Q: The target is a ubiquitin-like protein from Momordica charantia: MASSIPSYETSESISIGAVIKAVQALPDMDEDFILDACDFLQNPQNGEIFMALAPKLRKRWLLRNLPRPGQMKINFQTVCGKRFGLEVLASDTVEVVKAKIEGKEGYPPEKQRLFYGGVQLEGATTLAECRVTPGSELKIILPKCGGH

The starting design is a minibinder: SEEEEIEEMKKEAVYRISAAINFFKELAEDQGSKELLKYVERLEKYFNLGDVKELQRAVKRFEKELSKYPEEDRKDFELILEDFKKYAEILAL

Structure prediction before any mutation:
């Protein structure tokens, strides 16, 4: 009976390789989130909790506990008066933001011109570098249909 | 200090207004509109002179001229003018 006490040491998911494989097995995860999750899970306590969770709970647990510094909601306005919000990271590049806009609204990234405070944003710069803050109002200009 | 903060805000406003003027020139040229280009050049003139009151008046004249154009030709100007006007007010501080 005393020998039936489980050793929590054996429940430690000490293999970083196993943790990485488990993170990559999560459904519908973007690559940046996977990398951030791996960094967070390098802490042995976090890795142990993650590996002890049932696989179906792991994604939800990460979404609750993974520190996402710079996560914010920003707003876009089109010339037609349409407005929509987007969840972004301050570390996202403008190119990543354009990809997120495509996923939400369907506008091809190569046709998007993004503006903040009257300045067109460059694809390789981050939102932090552009001084975008939570709740910022950005503008998106799409080219006219180019029949000519 | 408060004066230093205002000067930093004005430096930012100068940068953003300059960028907007260049975008307006691009739009006017793409449309082949010599008339709109004249209004944009007036914005640039008063911006370069530092004459904020005349710049703001030039914005109003530009908006009035834009209202004569079809929505598809004026909407990009009007969208960016919203930001332009905010920064012009900062220059007036």
């Amino acid at each position: 009976m005393a020998s039936s006490i489980p050793s929590y040491e054996t429940s430690e998911s000490i293999s970083i390789g196993a943790v990485i494989k488990a993170v990559q097995a999560l459904p519908d995860m973007d690559e940046d989130f996977i990398l951030d999750a791996c960094d967070f899970l390098q802490n042995p306590q976090n890795g142990e909790i993650f590996m002890a969770l049932a696989p179906k709970l792991r994604k939800r647990w990460l979404l609750r506990n993974l520190p996402r510094p710079g996560q914010m909601k920003i707003n876009f306005q089109t010339v037609c008066g349409k407005r929509f919000g987007l969840e972004v990271l301050a570390s996202d590049t403008v190119e990543v933001v354009k990809a997120k806009i495509e996923g939400k609204e369907g506008y091809p990234p190569e046709k998007q011109r993004l503006f903040y405070g009257g300045v067109q944003l460059e694809g390789a710069t981050t939102l932090a570098e552009c001084r975008v803050t939570p709740g910022s109002e950005l503008k998106i200009i799409l080219p006219k249909c180019g029949g000519h | 200090s408060e004066e230093e903060e205002i000067e930093e805000m004005k430096k930012e406003a100068v940068y953003r207004i300059s960028a907007a003027i260049n975008f307006f020139k691009e739009l006017a040229e793409d449309q082949g509109s010599k008339e709109l280009l004249k209004y944009v050049e007036r914005l640039e003139k008063y911006f370069n002179l530092g004459d904020v009151k005349e710049l703001q008046r030039a914005v109003k004249r530009f908006e009035k001229e834009l209202s004569k154009y079809p929505e598809e030709d004026r909407k990009d100007f009007e969208l960016i003018l919203e930001d332009f006007k905010k920064y012009a007010e900062i220059l007036a501080l």

A: The structures and outcomes discussed here are all computed predictions, not measurements.

Q: What does the first round's mutation, D76N, do?

A: Predicted binding is about unchanged, so the starting design remains the running best. Binder residue 76, on helix 4, rests against the target's I141 as either aspartate or asparagine. The two have similar shapes, which suggests that this contact does not need the charge.

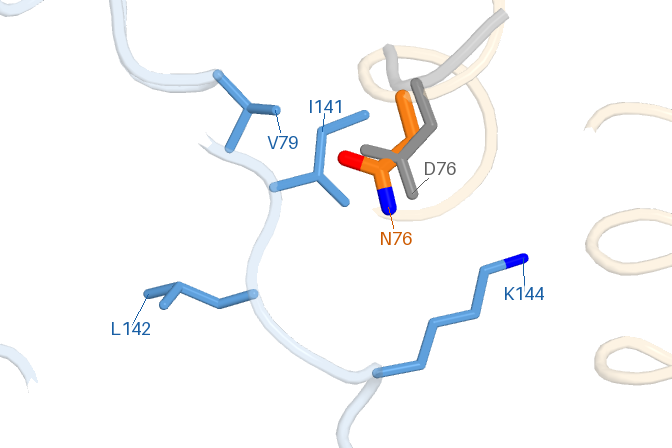
D76N near the target's V79, I141, L142 and K144, with the old side chain in gray, the new one in orange and target residues in blue. Only one of the repeated predictions is pictured each time, with dashes for its possible hydrogen bonds; a bond that most other predictions lack is treated as absent in the text.

Q: What about E12D, on helix 1?

A: It improves predicted binding and becomes the running best. Both acids form a salt bridge with the target's R131. Aspartate is one carbon shorter and may hold its charge there with less flexibility, but the contacts themselves do not explain the gain.

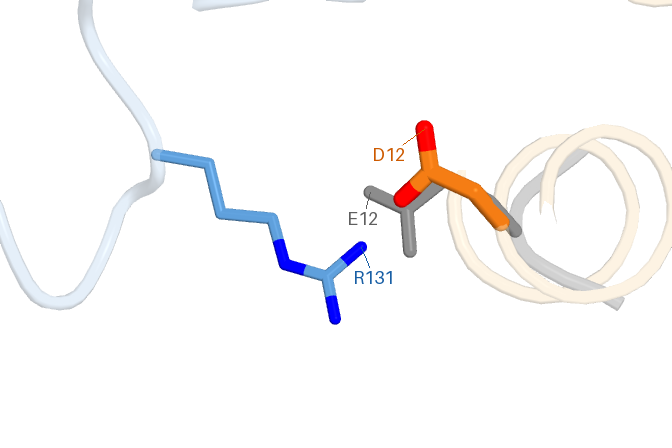
E12D beside the target's R131.

Q: How does E26I fare on top of that?

A: Predicted binding is greatly reduced, and the mutation is dropped. The binder's E26, on helix 1, forms a salt bridge with the target's R113. With isoleucine, the binder cannot be placed reliably, so its contacts are unknown. A branched, nonpolar side chain is probably a poor neighbour for that arginine.

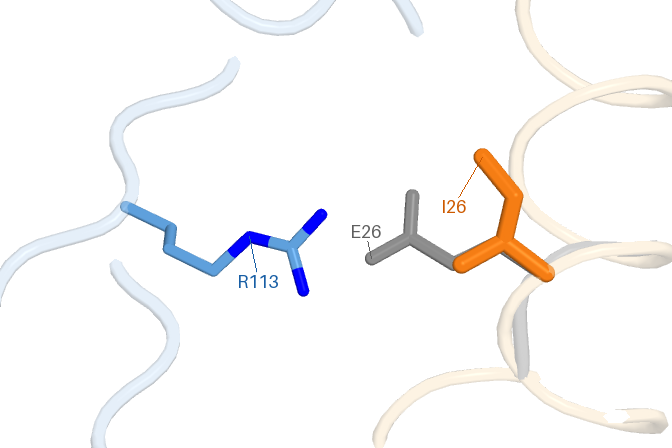
E26I laid onto the earlier design's pose, with the target's R113.

Q: And D83Y, on helix 4?

A: This sharply reduces predicted binding and is discarded. The binder's D83 lies against the target's G117, G118 and K139, hydrogen bonding to the G118 backbone and forming a salt bridge with K139. The tyrosine variant yields no trustworthy complex. It loses the charge, and its ring may be too large so close to the target's loop.

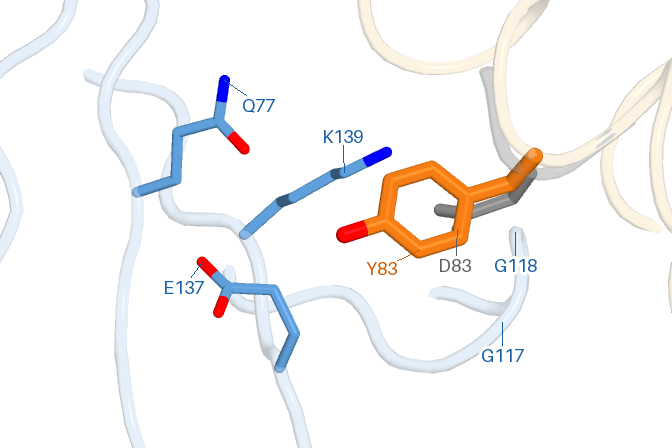
D83Y laid onto the earlier design's pose, among the target's Q77, G117, G118, E137 and K139.

Q: What happens with D12S/D83K?

A: Predicted binding is much reduced, so neither is kept. The binder gives up the acids that pair with the target's R131 and K139, and its position becomes uncertain. Lysine at 83 could repel K139, and both replacements there fit a need for a small acid, though D12S may share the blame.

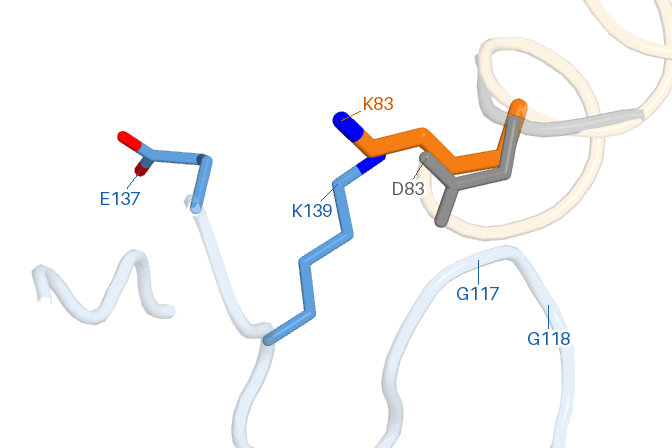
D83K laid onto the earlier design's pose, near the target's G117, G118, E137 and K139.

Q: Does K60E change anything?

A: Predicted binding stays about the same, and the running best stands. Binder position 60 is on helix 3 and makes no lasting contact with the target as either residue, which is probably why reversing its charge matters so little.

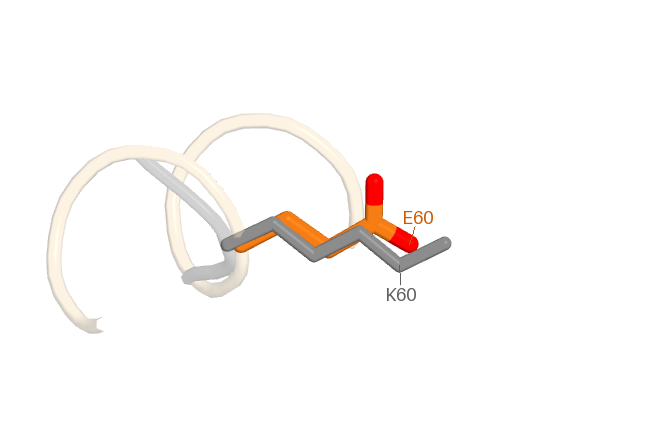
K60E, with no target residue close enough to be drawn.

Q: What comes of L79F, on helix 4?

A: Predicted binding is improved, and F79 joins D12 in the running best. The binder's leucine touches the target's Q77, V79, K139 and I141, and its backbone hydrogen bonds to K139. Phenylalanine keeps all this and also reaches the target's T78. Its broad ring seems to cover this mostly strand-built surface better, even though the binder's D83 loses its hydrogen bond to G118 and its packing against K139.

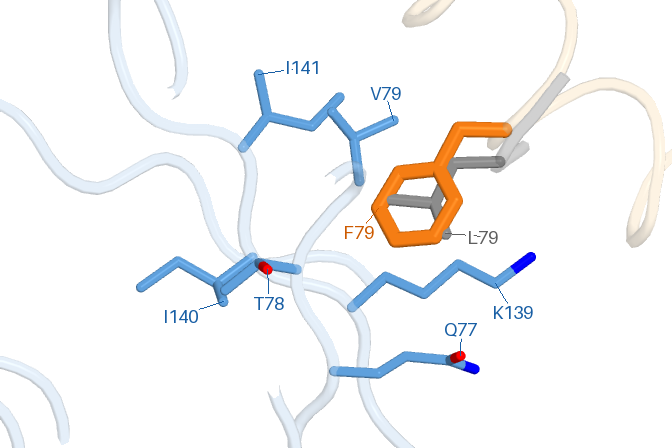
L79F with the target's Q77, T78, V79, K139, I140 and I141.

Q: The next round is F47L/Y69R. What is the result?

A: Together they improve predicted binding, and both are carried forward. Neither binder position, 47 on helix 2 or 69 in a loop, is in steady contact with the target before or after. Elsewhere, the binder's R16 regains a hydrogen bond to the target's G117 backbone, one also seen in the starting design. The effect may be indirect, through how the helices settle, and neither mutation can be credited alone.

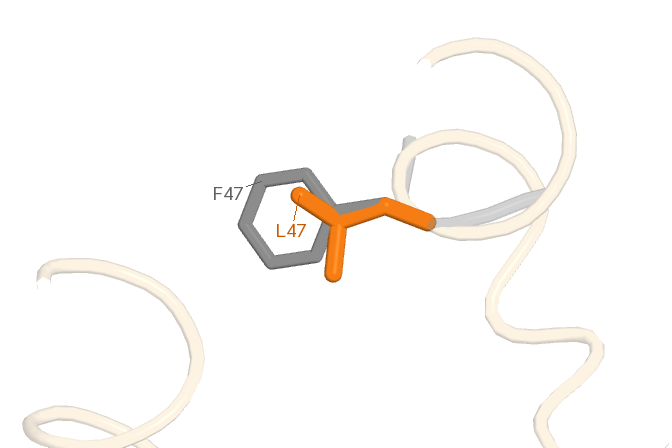
F47L, with no target residue near enough to be shown.

Q: How about A20L, on helix 1?

A: Predicted binding is heavily reduced, so alanine stays. The binder's A20 only grazes the target's G118. Leucine presses against it, and the binder's Y87 gains a hydrogen bond to the G117 backbone. However, the binder's R16 and D83 lose their packing against G117, and its A19 loses contact with the target's V119. The extra bulk apparently props the binder away from this loop.

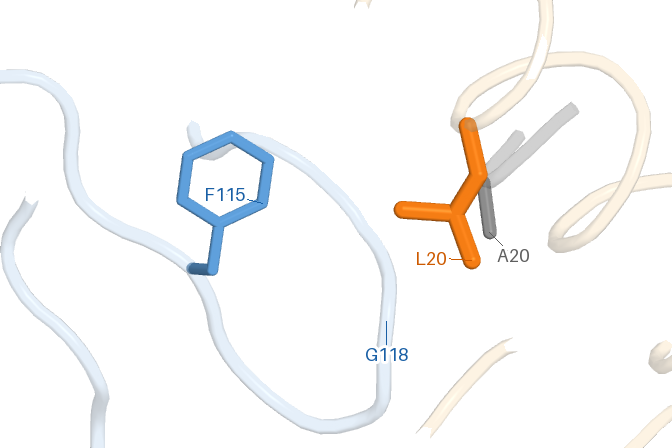
A20L next to the target's F115 and G118.

Q: What does Y87F do, on helix 4?

A: It leaves predicted binding essentially unchanged and is not adopted. Either ring at binder position 87 lies against the target's G117. Glycine leaves the backbone exposed to a flat side chain, and the tyrosine hydroxyl appears to add little.

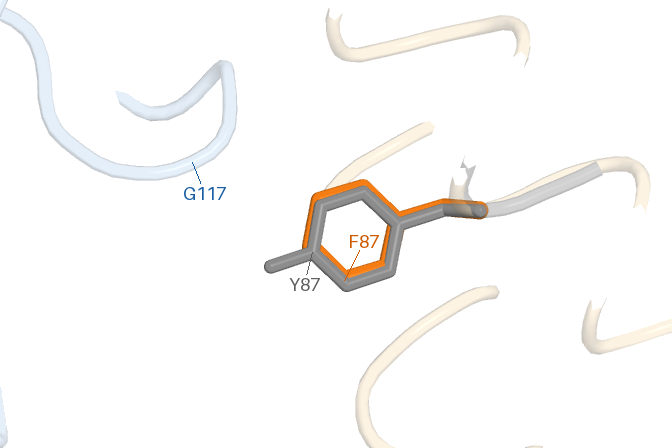
Y87F beside the target's G117.

Q: And K75Y, on the same helix?

A: There is no real change in predicted binding, so lysine stays. The binder's K75 leans on the target's V79, and tyrosine does likewise. A ring seems to serve this nonpolar contact no better than the carbon chain of lysine.

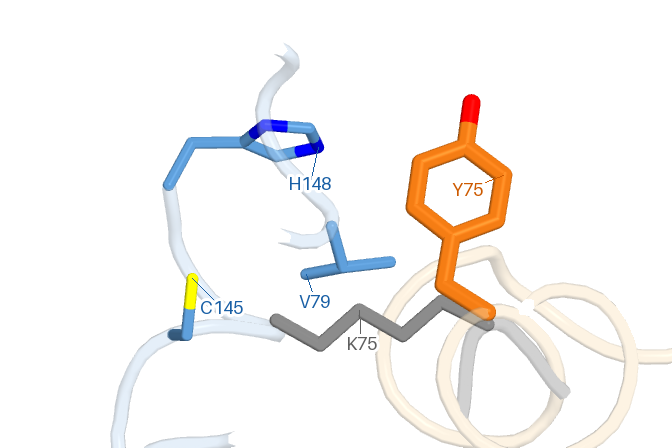
K75Y near the target's V79, C145 and H148.

Q: What about E26Q/K75R?

A: Predicted binding is about level, and the pair is set aside. The binder's Q26 loses the salt bridge with the target's R113 and only brushes Q120. Its R75 keeps the contact with the target's V79 and adds a hydrogen bond to the C145 backbone. A loss and a gain may cancel, or both may be minor. Since E26I fares so much worse, position 26 may need polarity more than charge.

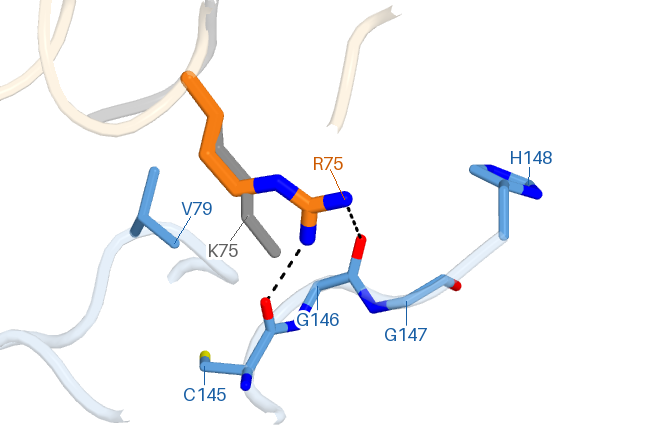
K75R with the target's V79, C145, G146, G147 and H148.

Q: How does E82A, on helix 4, turn out?

A: Predicted binding is largely unchanged, and the running best keeps its glutamate. The binder's E82 forms a salt bridge with the target's K139, which alanine hardly reaches. That bridge looks dispensable, perhaps because the binder's D83 also pairs with this lysine.

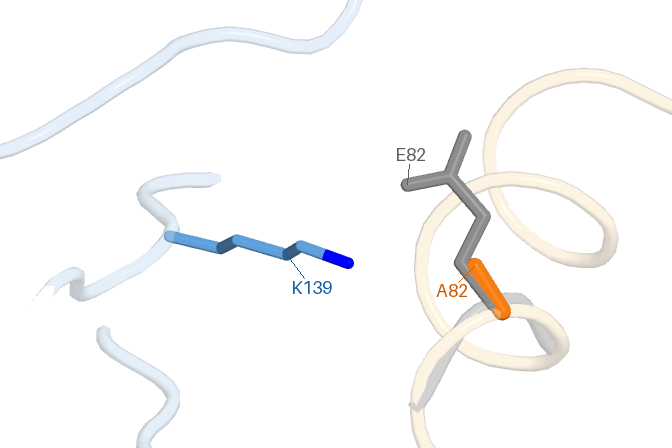
E82A beside the target's K139.

Q: What is the effect of F23E, on helix 1?

A: Predicted binding suffers a large reduction, so phenylalanine is retained. The binder's F23 sits against the target's R113, F115 and I141, all on strands. With glutamate, no dependable arrangement of the complex emerges. An acid might seem to suit R113, but it probably cannot replace a ring covering the nonpolar F115 and I141.

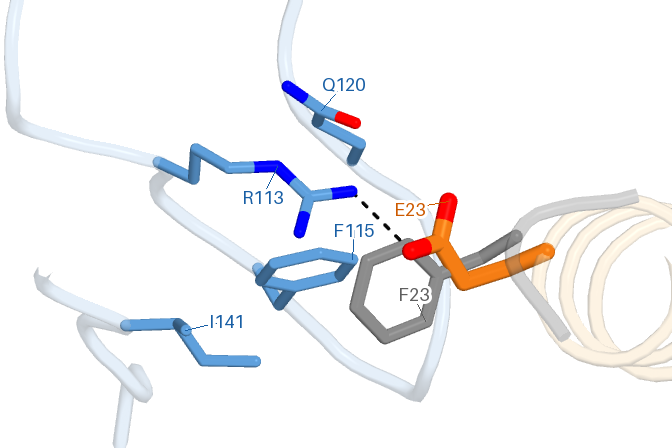
F23E among the target's R113, F115, Q120 and I141.

Q: What does K75Q give?

A: Roughly the same predicted binding, so it is not kept. Glutamine at binder position 75 touches the target's V79, as lysine, tyrosine and arginine do. The contact seems to accept varied long side chains, charged or not.

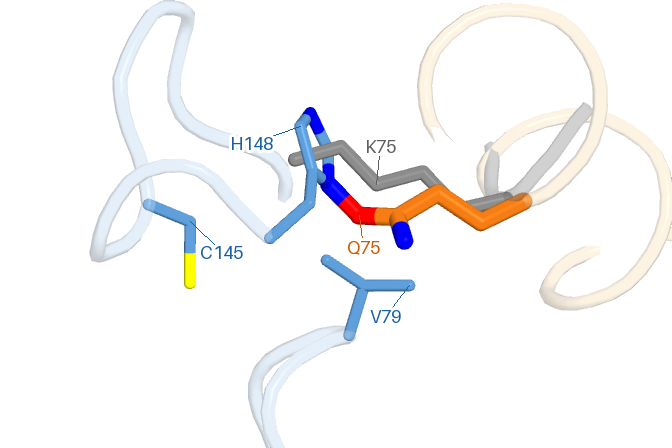
K75Q near the target's V79, C145 and H148.

Q: And F79W?

A: Predicted binding is strongly reduced, and the binder keeps F79. Tryptophan touches the same target residues, Q77, T78, V79, K139 and I141, and retains the backbone hydrogen bond to K139. Elsewhere, the binder's R16 stops packing against the target's G117. That hardly explains so large a drop, but the bigger ring may exceed the available room and shift the binder.

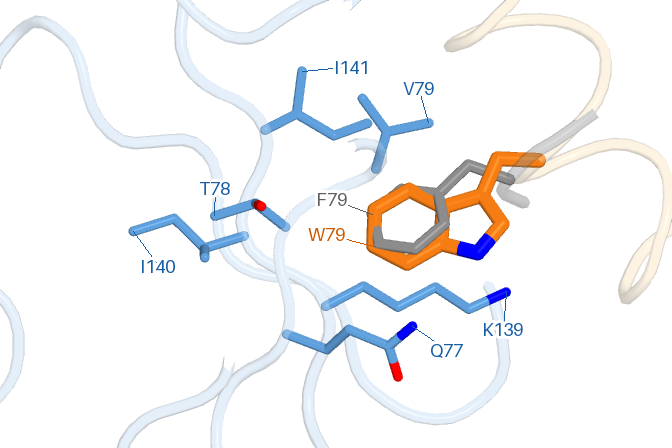
F79W with the target's Q77, T78, V79, K139, I140 and I141.

Q: What happens with D76I/Y87F?

A: Predicted binding is effectively unchanged, and neither is carried forward. The binder's I76 meets the target's I141 as aspartate does, and its F87 still lies on G117, while its D83 loses contact with G118. Since Y87F alone makes little difference, a nonpolar residue at 76 appears to offer no clear advantage.

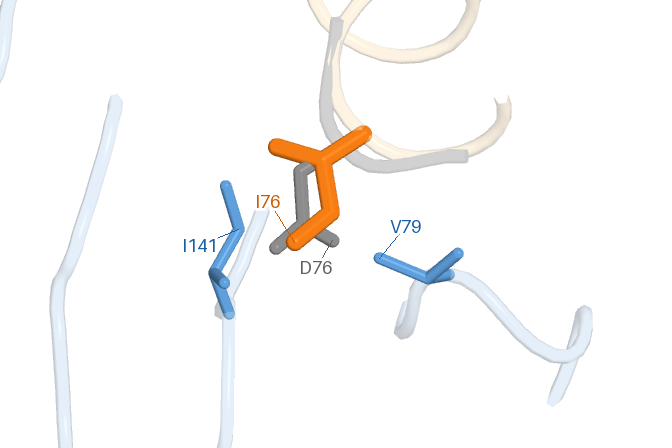
D76I near the target's V79 and I141.

Q: Which design is best overall?

A: The one carrying E12D/F47L/Y69R/L79F, with a confidently modelled interface and predicted binding greatly improved over the start: SEEEEIEEMKKDAVYRISAAINFFKELAEDQGSKELLKYVERLEKYLNLGDVKELQRAVKRFEKELSKRPEEDRKDFEFILEDFKKYAEILAL

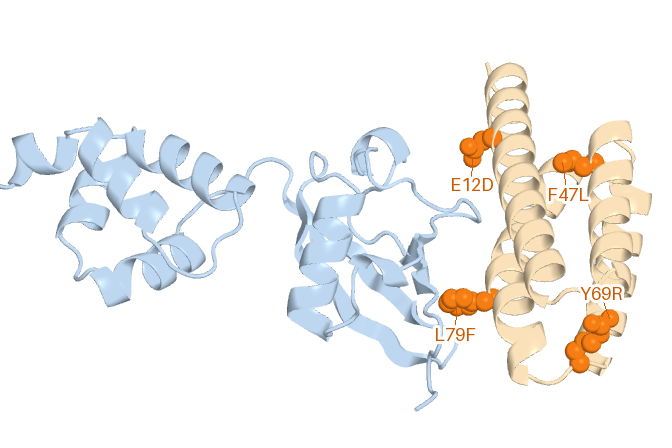
The whole final complex, with the target in pale blue, the binder in pale orange and side chains that differ from the start as orange spheres.

Q: What does this target want from a binder?

A: The predictions favor binder helices 1 and 4 covering the target's strands and neighbouring loop. Phenylalanine at binder position 23, supported by I80, covers the target's F115 and I141. Phenylalanine also suits binder position 79, where leucine is predicted to bind less well and tryptophan far less well.

At the target's Y116 to V119 loop, they favor a close fit. The binder's R16 hydrogen bonds to the backbone, Y15 and A19 meet V119, an aromatic ring at 87 lies on G117, and position 20 stays small.

They also favor aspartate at binder position 83, facing the target's K139, and an acidic or at least polar residue at 26, facing R113. Aspartate is preferred to glutamate at binder position 12, although its salt bridge with R131 is not among the final design's contacts. The binder's L47 and R69 help as a pair without steadily touching the target, while positions 60, 75, 76 and 82 tolerate the mutations tried.

The changes to avoid in the binder, by these predictions, are charge at 23, a nonpolar residue at 26, extra bulk at 20, a ring larger than phenylalanine's at 79, and a bulky or probably a positive side chain at 83.